Researcher: The target is a DUF2267 domain-containing protein from Alphaproteobacteria: MSETQVSALDHTVQETNVWLKELAEDHALGDRPHAYSALRAVLHALRDRLEPEQAVHLGAQLPLLVRGIYYAGWRPADTPDVTRRLDDFEARIAQELFQGFRMDPEATARAVFALMWHRLDFNEIAKVVAELPLPLRALWPEAAQSLAQARAGE

The starting nanobody, numbered sequentially like the target, is: QVQLQESGGGLVQAGGSLRLSCAASGNIYRILIMGWYRQAPGKERELVAGITSGGNTNYADSVKGRFTISRDNAKNTVYLQMNSLKPEDTAVYYCAVLARLRGPNRRWYGYWGQGTQVTVSS

In silico complex, binder last:
């Protein structure tokens, strides 16, 4: 990327590249283009499953460019998609990934959620996880699930 | 593993109709999504329509209102009803499925058919 001479723009590009590198390398999601597709598909499926207010709160935690990816194409009037079944959630991811049948939607979701748990504030992630039905919570790292369960008891 | 048998392609005049079928067989535990792609000469393969196990559909903008996707879960078969065909619909149409096989492996794998030619004459 060319330097923009605007530090916030240069920083968000660098930060996004770090996220994509982690997905591609540490979570075995192929190369950067595959990691990008994975990130986009999972963020969109999660955004669409959350109540709009919670989806906005999550968006505020994302790096600036990742936030742009997350909000792209959002129709808040159509959210939340209130499906509770794991297969239905994974199908939404698969629909966005459909052109590249190389990526397992469940493994893809686990990788992106692990990245989010690693990179974002754990209390904010716990709020997101607590809103989800139990089958979808199981896609998150066990520590995230445990924190979400503890907070639900409050 | 998974075998995809496509049928229903052929030559048709503009304005006509065709119905494509694709039956999936093999060691299948579950099919998450089934659909159709197409590829015209010199162009990239593009999604035409998909349908999830829950019945949710999506269509390429170029075919909305003219094509209808449906599936028969008992037969693991997907159908594409193509109405009001245009010469630009001419392509090889590929069945595609995302499936999980029986056994301890929980991975979803993508499978493709061999393709069936659809030719729409003016």
């Amino acid at each position: 990327m060319s330097e923009t001479q605007v530090s916030a723009l240069d920083h968000t590009v660098q930060e996004t590249n770090v996220w994509l590198k982690e997905l591609a390398e540490d979570h075995a999601l192929g190369d950067r283009p595959h990691a990008y597709s994975a990130l986009r598909a999972v963020l969109h499926a999660l955004r669409d499953r959350l109540e709009p207010e919670q989806a906005v709160h999550l968006g505020a935690q994302l790096p600036l460019l990742v936030r742009g990816i997350y909000y792209a194409g959002w129709r808040p009037a159509d959210t939340p998609d209130v499906t509770r079944r794991l297969d239905d959630f994974e199908a939404r991811i698969a629909q966005e990934l459909f052109q590249g049948f190389r990526m397992d939607p469940e493994a893809t979701a686990r990788a992106v959620f692990a990245l989010m748990w690693h990179r974002l504030d754990f209390n904010e992630i716990a709020k997101v996880v607590a809103e989800l039905p139990l089958p979808l919570r199981a896609l998150w790292p066990e520590a995230a699930q445990s924190l979400a369960q503890a907070r639900a008891g409050e | 593993q998974v075998q995809l048998q496509e049928s229903g392609g052929g030559l048709v005049q503009a304005g006509g109709s065709l119905r494509l079928s694709c039956a999936a067989s093999g060691n299948i535990y579950r099919i998450l999504i089934m659909g159709w792609y197409r590829q015209a000469p010199g162009k990239e393969r593009e999604l035409v329509a998909g349908i999830t196990s829950g019945g949710n559909t999506n269509y390429a903008d170029s075919v909305k209102g003219r094509f209808t996707i449906s599936r028969d879960n008992a037969k693991n078969t997907v159908y594409l009803q193509m109405n009001s065909l245009k010469p630009e619909d001419t392509a090889v149409y590929y069945c595609a499925v995302l499936a999980r096989l029986r056994g301890p492996n929980r991975r979803w794998y993508g499978y493709w058919g061999q393709g069936t030619q659809v030719t729409v004459s003016s």

Modeller: All structures and binding outcomes here are computed predictions, not assay results.

Researcher: Tell me what the binder edits R30S, L32R and L98K do to predicted affinity.

Modeller: They lower it sharply, and no reliable pose emerges. Serine cannot keep binder R30's salt bridge to target D87. Both leucines also become charged, where L32 lay against target D87, E90 and A91, and L98 against target P105. Any of these could be responsible.

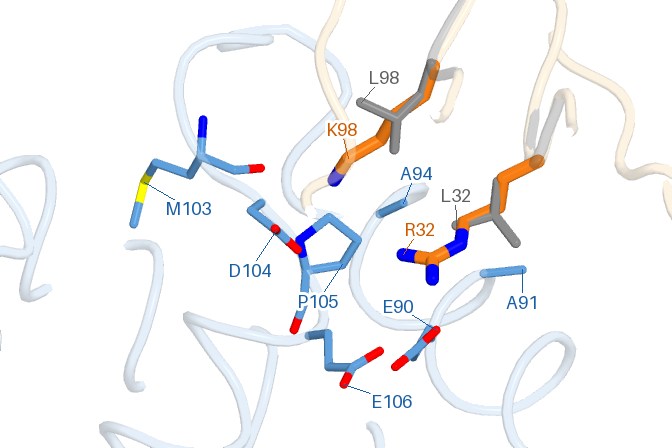
L32R and L98K overlaid on the earlier pose near target E90, A91 and P105, with old side chains gray, new ones orange and target residues blue. Throughout, dashed lines are the polar contacts of just the one model drawn; a bond that most other predictions lack is treated as absent in the text.

Researcher: Up, down or flat: how does the N56S, P104V, Y109L variant affect modelled binding?

Modeller: Up, making it the incumbent. The contacts don't explain why: binder position 56 grazes target Q95 before and after, and neither of the edited CDR3 positions touches the target consistently.

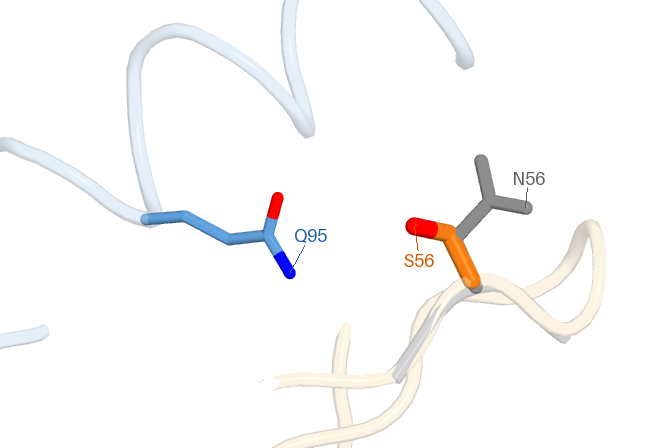
N56S beside target Q95.

Researcher: Would V97P with W108F be worth keeping?

Modeller: No, predicted binding declines steeply, with no dependable pose. Binder W108 rests against target D104 and P105 and hydrogen-bonds to E90, which phenylalanine's side chain cannot do. Binder V97 only brushes target F101, but proline might distort the base of CDR3.

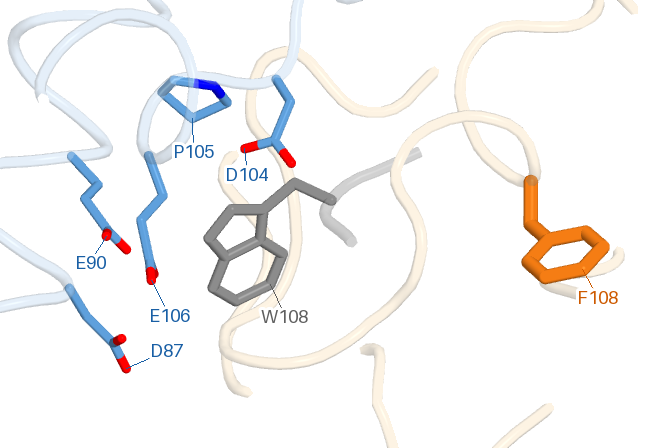
W108F overlaid on the earlier pose near target E90, D104 and P105.

Researcher: What do L32A, S56D and L98I do to computed binding?

Modeller: They weaken it greatly, and the pose moves. Binder position 32 trades its contacts with target D87, E90 and A91 for a backbone hydrogen bond to Q95, while binder D56 has no steady partner. Binder I98 meets target A94, F98 and F101, but the new contacts apparently don't compensate.

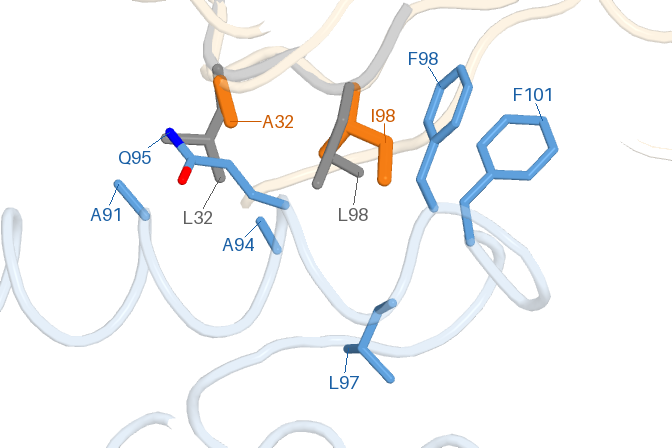
L98I and L32A near target A94, Q95 and F98, with the old binder overlaid on the new pose.

Researcher: Tell me what L32I, L98N and G110I do to expected affinity.

Modeller: They cut it heavily, leaving the pose uncertain. Isoleucine branches closer to the backbone than binder L32 and may fit target E90 and A91 poorly. Asparagine replaces a hydrophobic contact with target F101 and P105, and binder G110, which skims F101, gains bulk.

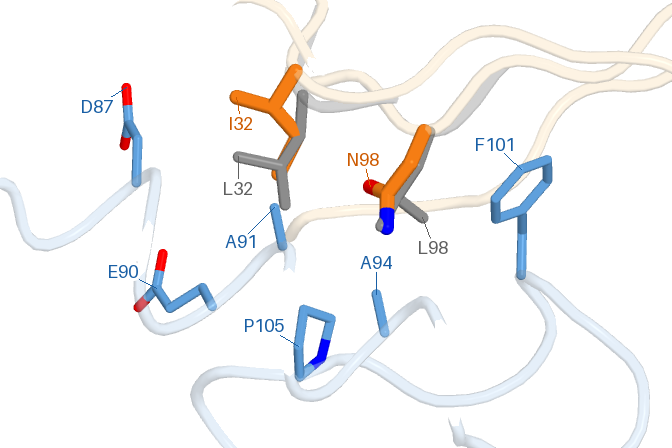
L32I and L98N overlaid on the earlier pose near target E90, A91, F101 and P105.

Researcher: Up, down or flat for predicted binding with R30K and L98D?

Modeller: Up by a wide margin, so this variant becomes the incumbent. Binder K30 keeps arginine's salt bridge to target D87 and stays near the like-charged R85. Binder position 98 exchanges target F101 and P105 for contact with target F98 and a salt bridge to R102. Binder S56 also gains a hydrogen bond to target Q95. The new charge pair is the likeliest cause, though neither edit appears alone.

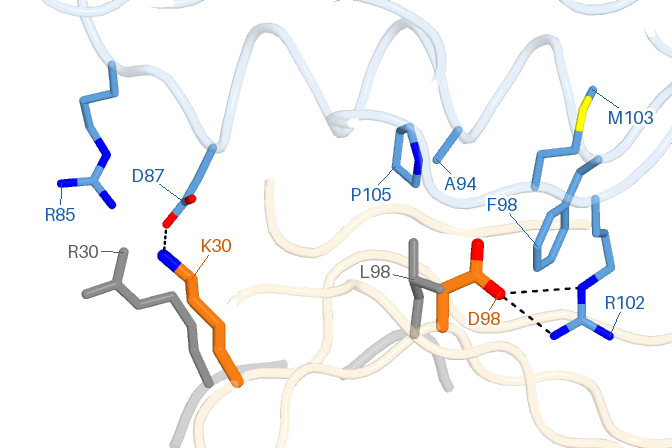
L98D and R30K with target R85, D87, F98 and R102.

Researcher: Would I33V with S56T be worth adopting?

Modeller: No, modelled binding falls a long way. The shorter valine keeps target A94 and F98 but loses Q95, and threonine touches Q95 without serine's hydrogen bond. Binder T52 also loses target A91. Even these conservative edits seem to loosen the hold on this helix.

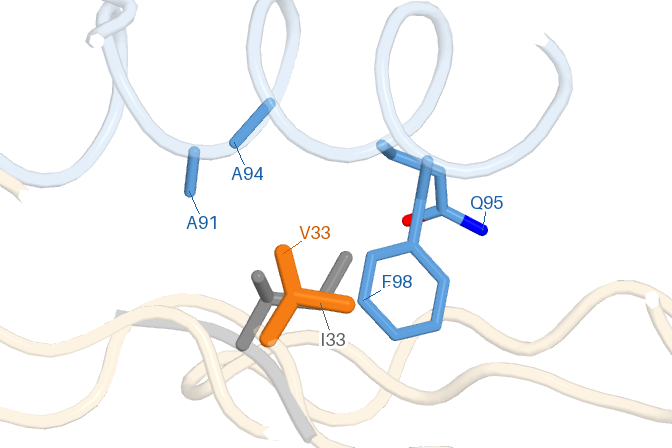
I33V with target A94, Q95 and F98.

Researcher: What do S56R and T57S do to predicted binding?

Modeller: They weaken it severely, and the binder cannot be placed reliably. Arginine may be too long to reproduce binder S56's hydrogen bond to target Q95, a residue that binder T57 only grazes.

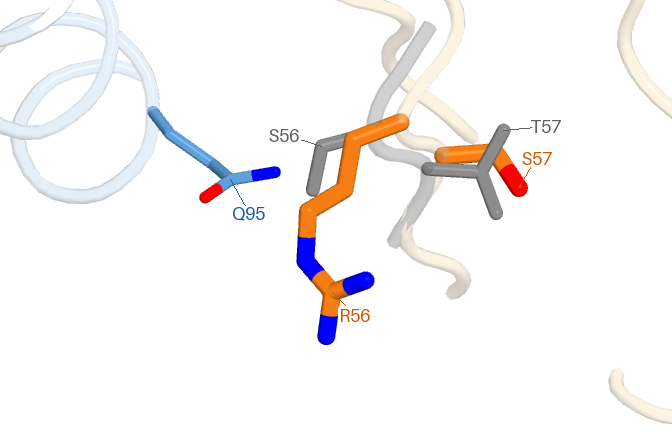
S56R and T57S overlaid on the earlier pose near target Q95.

Researcher: Tell me what G54S, D98L and G110I do to computed affinity.

Modeller: They lower it greatly, with no trustworthy pose. Restoring leucine removes the charge that pairs with target R102, and isoleucine at binder position 110 might crowd that arginine. Binder G54 has no lasting contact to lose.

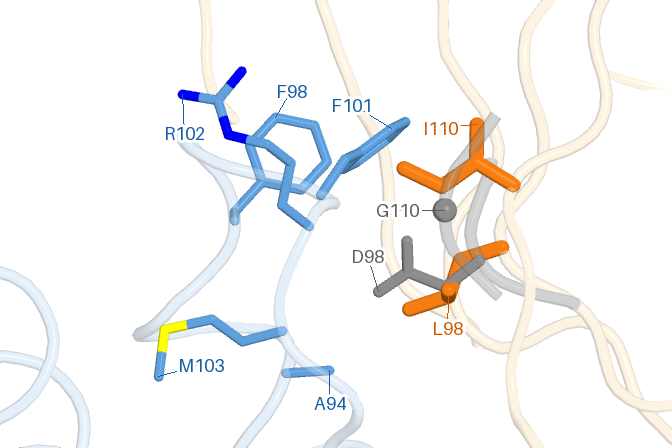
D98L and G110I near target F98 and R102.

Researcher: Up, down or flat: how does the D98Y, Y111Q variant affect modelled binding?

Modeller: Far down. The new tyrosine touches target A94, F98, R102 and P105 and hydrogen-bonds to M103's backbone. However, target R102 loses its salt bridge and its bond to binder Y111's backbone, and the binder shifts, taking its I33 off target A94 and F98. Broader contact seems a poor trade for those interactions.

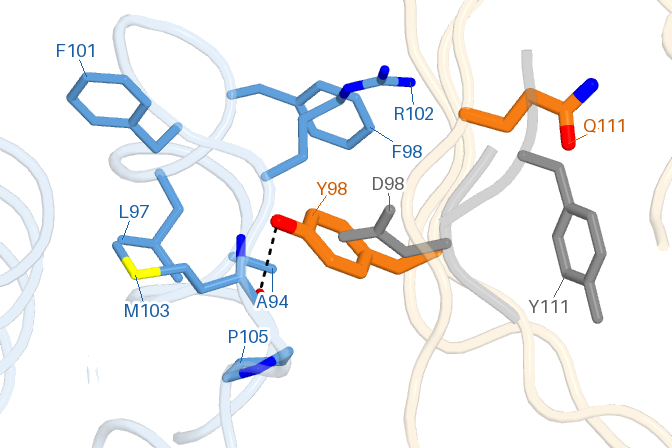
D98Y and Y111Q with target F98, R102 and M103.

Researcher: Would I33Y, T52S and A96T be worth keeping?

Modeller: No, predicted binding declines sharply and the pose is unresolved. Binder I33 and A96 both meet target F98, so larger side chains may not fit there. Serine also lacks the methyl group of binder T52, which lies against target A91 and Q95.

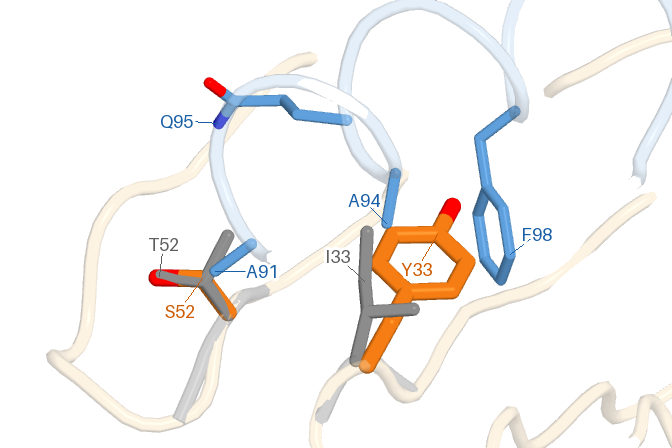
I33Y and T52S overlaid on the earlier pose near target A91, Q95 and F98.

Researcher: What do D98Q, G110K and Y111R do to expected binding?

Modeller: They weaken it drastically, with no convincing pose. All three positions adjoin target R102. Removing its acidic partner while adding positive charges probably turns attraction into repulsion.

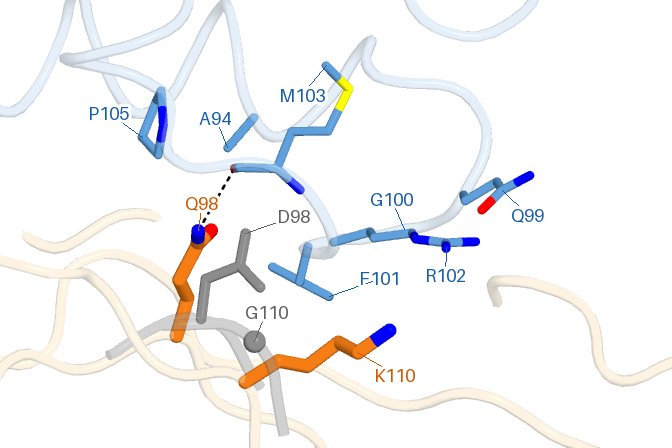
D98Q and G110K near target F101 and R102.

Researcher: Tell me what V97I and R107Y do to predicted affinity.

Modeller: They reduce it steeply, which the contacts don't explain. Binder position 97 keeps its backbone hydrogen bond to target R102, and position 107 still just brushes target D104.

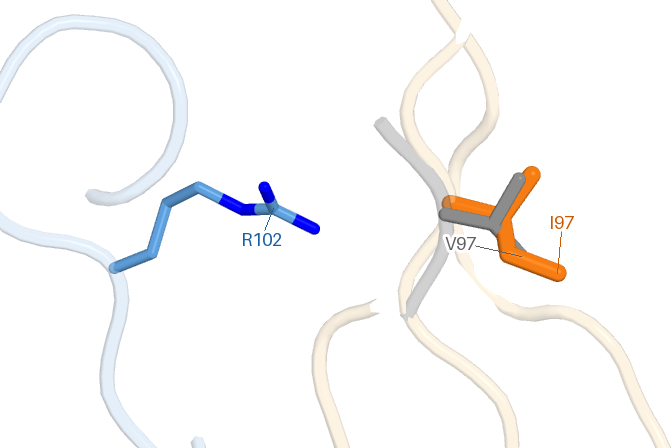
V97I beside target R102.

Researcher: Up, down or flat for computed binding with T52G, S56G and G110A?

Modeller: Far down, without a settled pose. The glycines remove binder T52's side chain from target A91 and Q95, along with binder S56's hydroxyl, and may make CDR2 too flexible. Alanine adds a methyl near target R102.

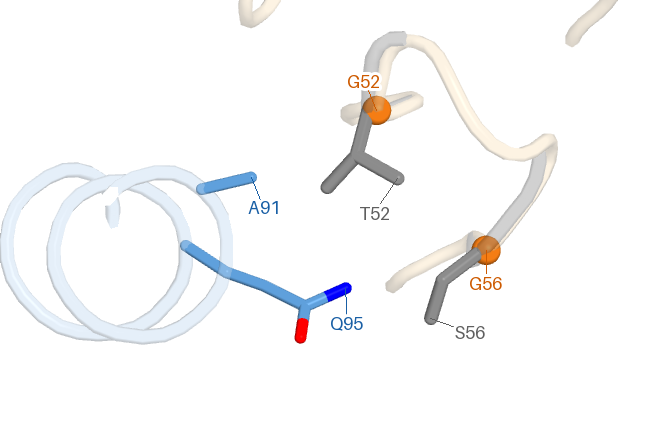
T52G and S56G overlaid on the earlier pose near target A91 and Q95.

Researcher: Would S56I with R107L be worth adopting?

Modeller: No, modelled binding drops heavily and placement is uncertain. Isoleucine's side chain cannot hydrogen-bond to target Q95. Binder R107 scarcely contacts target D104, though its charge might attract that residue from a distance.

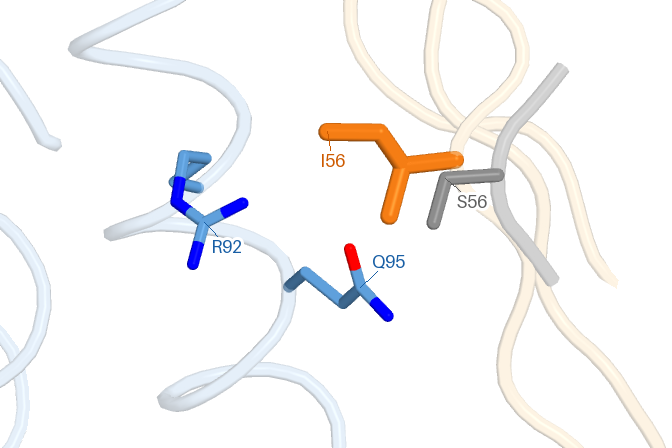
S56I near target R92 and Q95.

Researcher: What do I33F and A96F do to predicted binding?

Modeller: They weaken it greatly, and no clear pose forms. Both binder positions already touch target F98, so the added rings plausibly crowd it rather than stack with it.

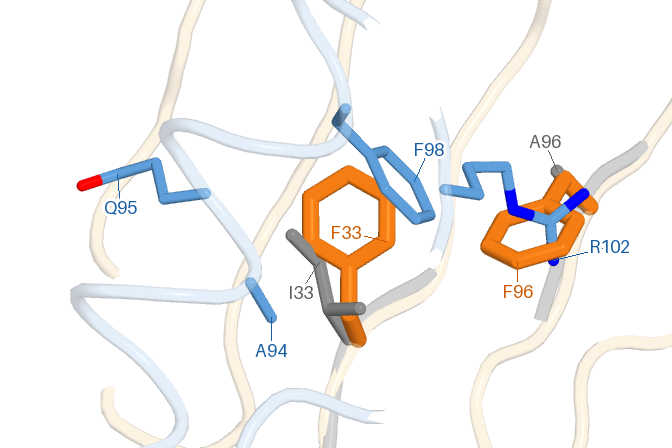
I33F and A96F overlaid on the earlier pose near target A94, Q95 and F98.

Researcher: Tell me what L32V and Y111G do to expected affinity.

Modeller: They lower it sharply, leaving the pose in doubt. Valine may not reach across target E90, A91 and A94 as binder L32 does. Binder Y111 bonds to target R102 through its backbone, which glycine retains but may hold less steadily.

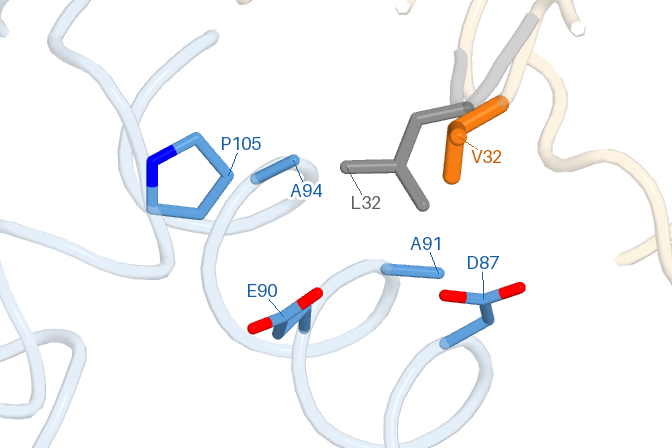
L32V overlaid on the earlier pose near target E90, A91 and A94.

Researcher: Which design is best overall?

Modeller: The incumbent carrying R30K, N56S, L98D, P104V and Y109L has a confidently modelled interface and is predicted to bind far better than the start: QVQLQESGGGLVQAGGSLRLSCAASGNIYKILIMGWYRQAPGKERELVAGITSGGSTNYADSVKGRFTISRDNAKNTVYLQMNSLKPEDTAVYYCAVDARLRGVNRRWLGYWGQGTQVTVSS

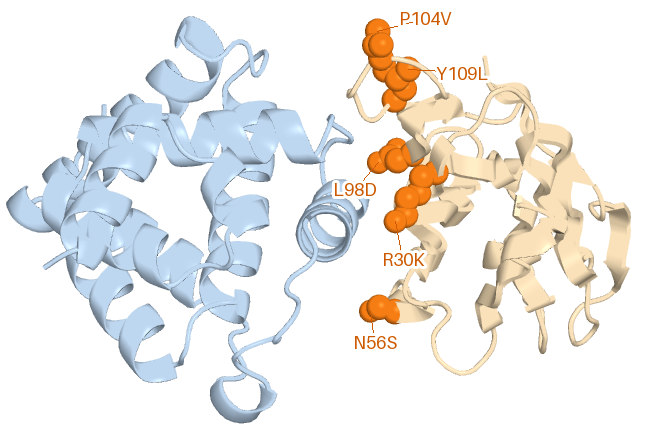
The whole final complex, with the target pale blue, the binder pale orange and side chains that differ from the start as orange spheres.

Researcher: What does this target want from a binder?

Modeller: The predictions favor a snug hydrophobic seat for target F98, formed by binder I33, Y37, L47 and a small A96. Along the same target helix, they favor leucine at binder position 32, threonine at 52 and a small polar serine at 56 to bond with target Q95.

Around that core, they favor complementary charges: binder K30, D98 and R100 face target D87, R102 and E106, respectively. The backbones of binder V97 and Y111 also hold target R102, and binder W108 supplies a broad ring and a hydrogen bond to target E90.

They disfavor variants that enlarge binder positions 33 or 96, shorten 32, 33 or 52, replace S56 or D98, or add positive charge near target R102. Because the edits come in groups, each single-position preference remains an inference.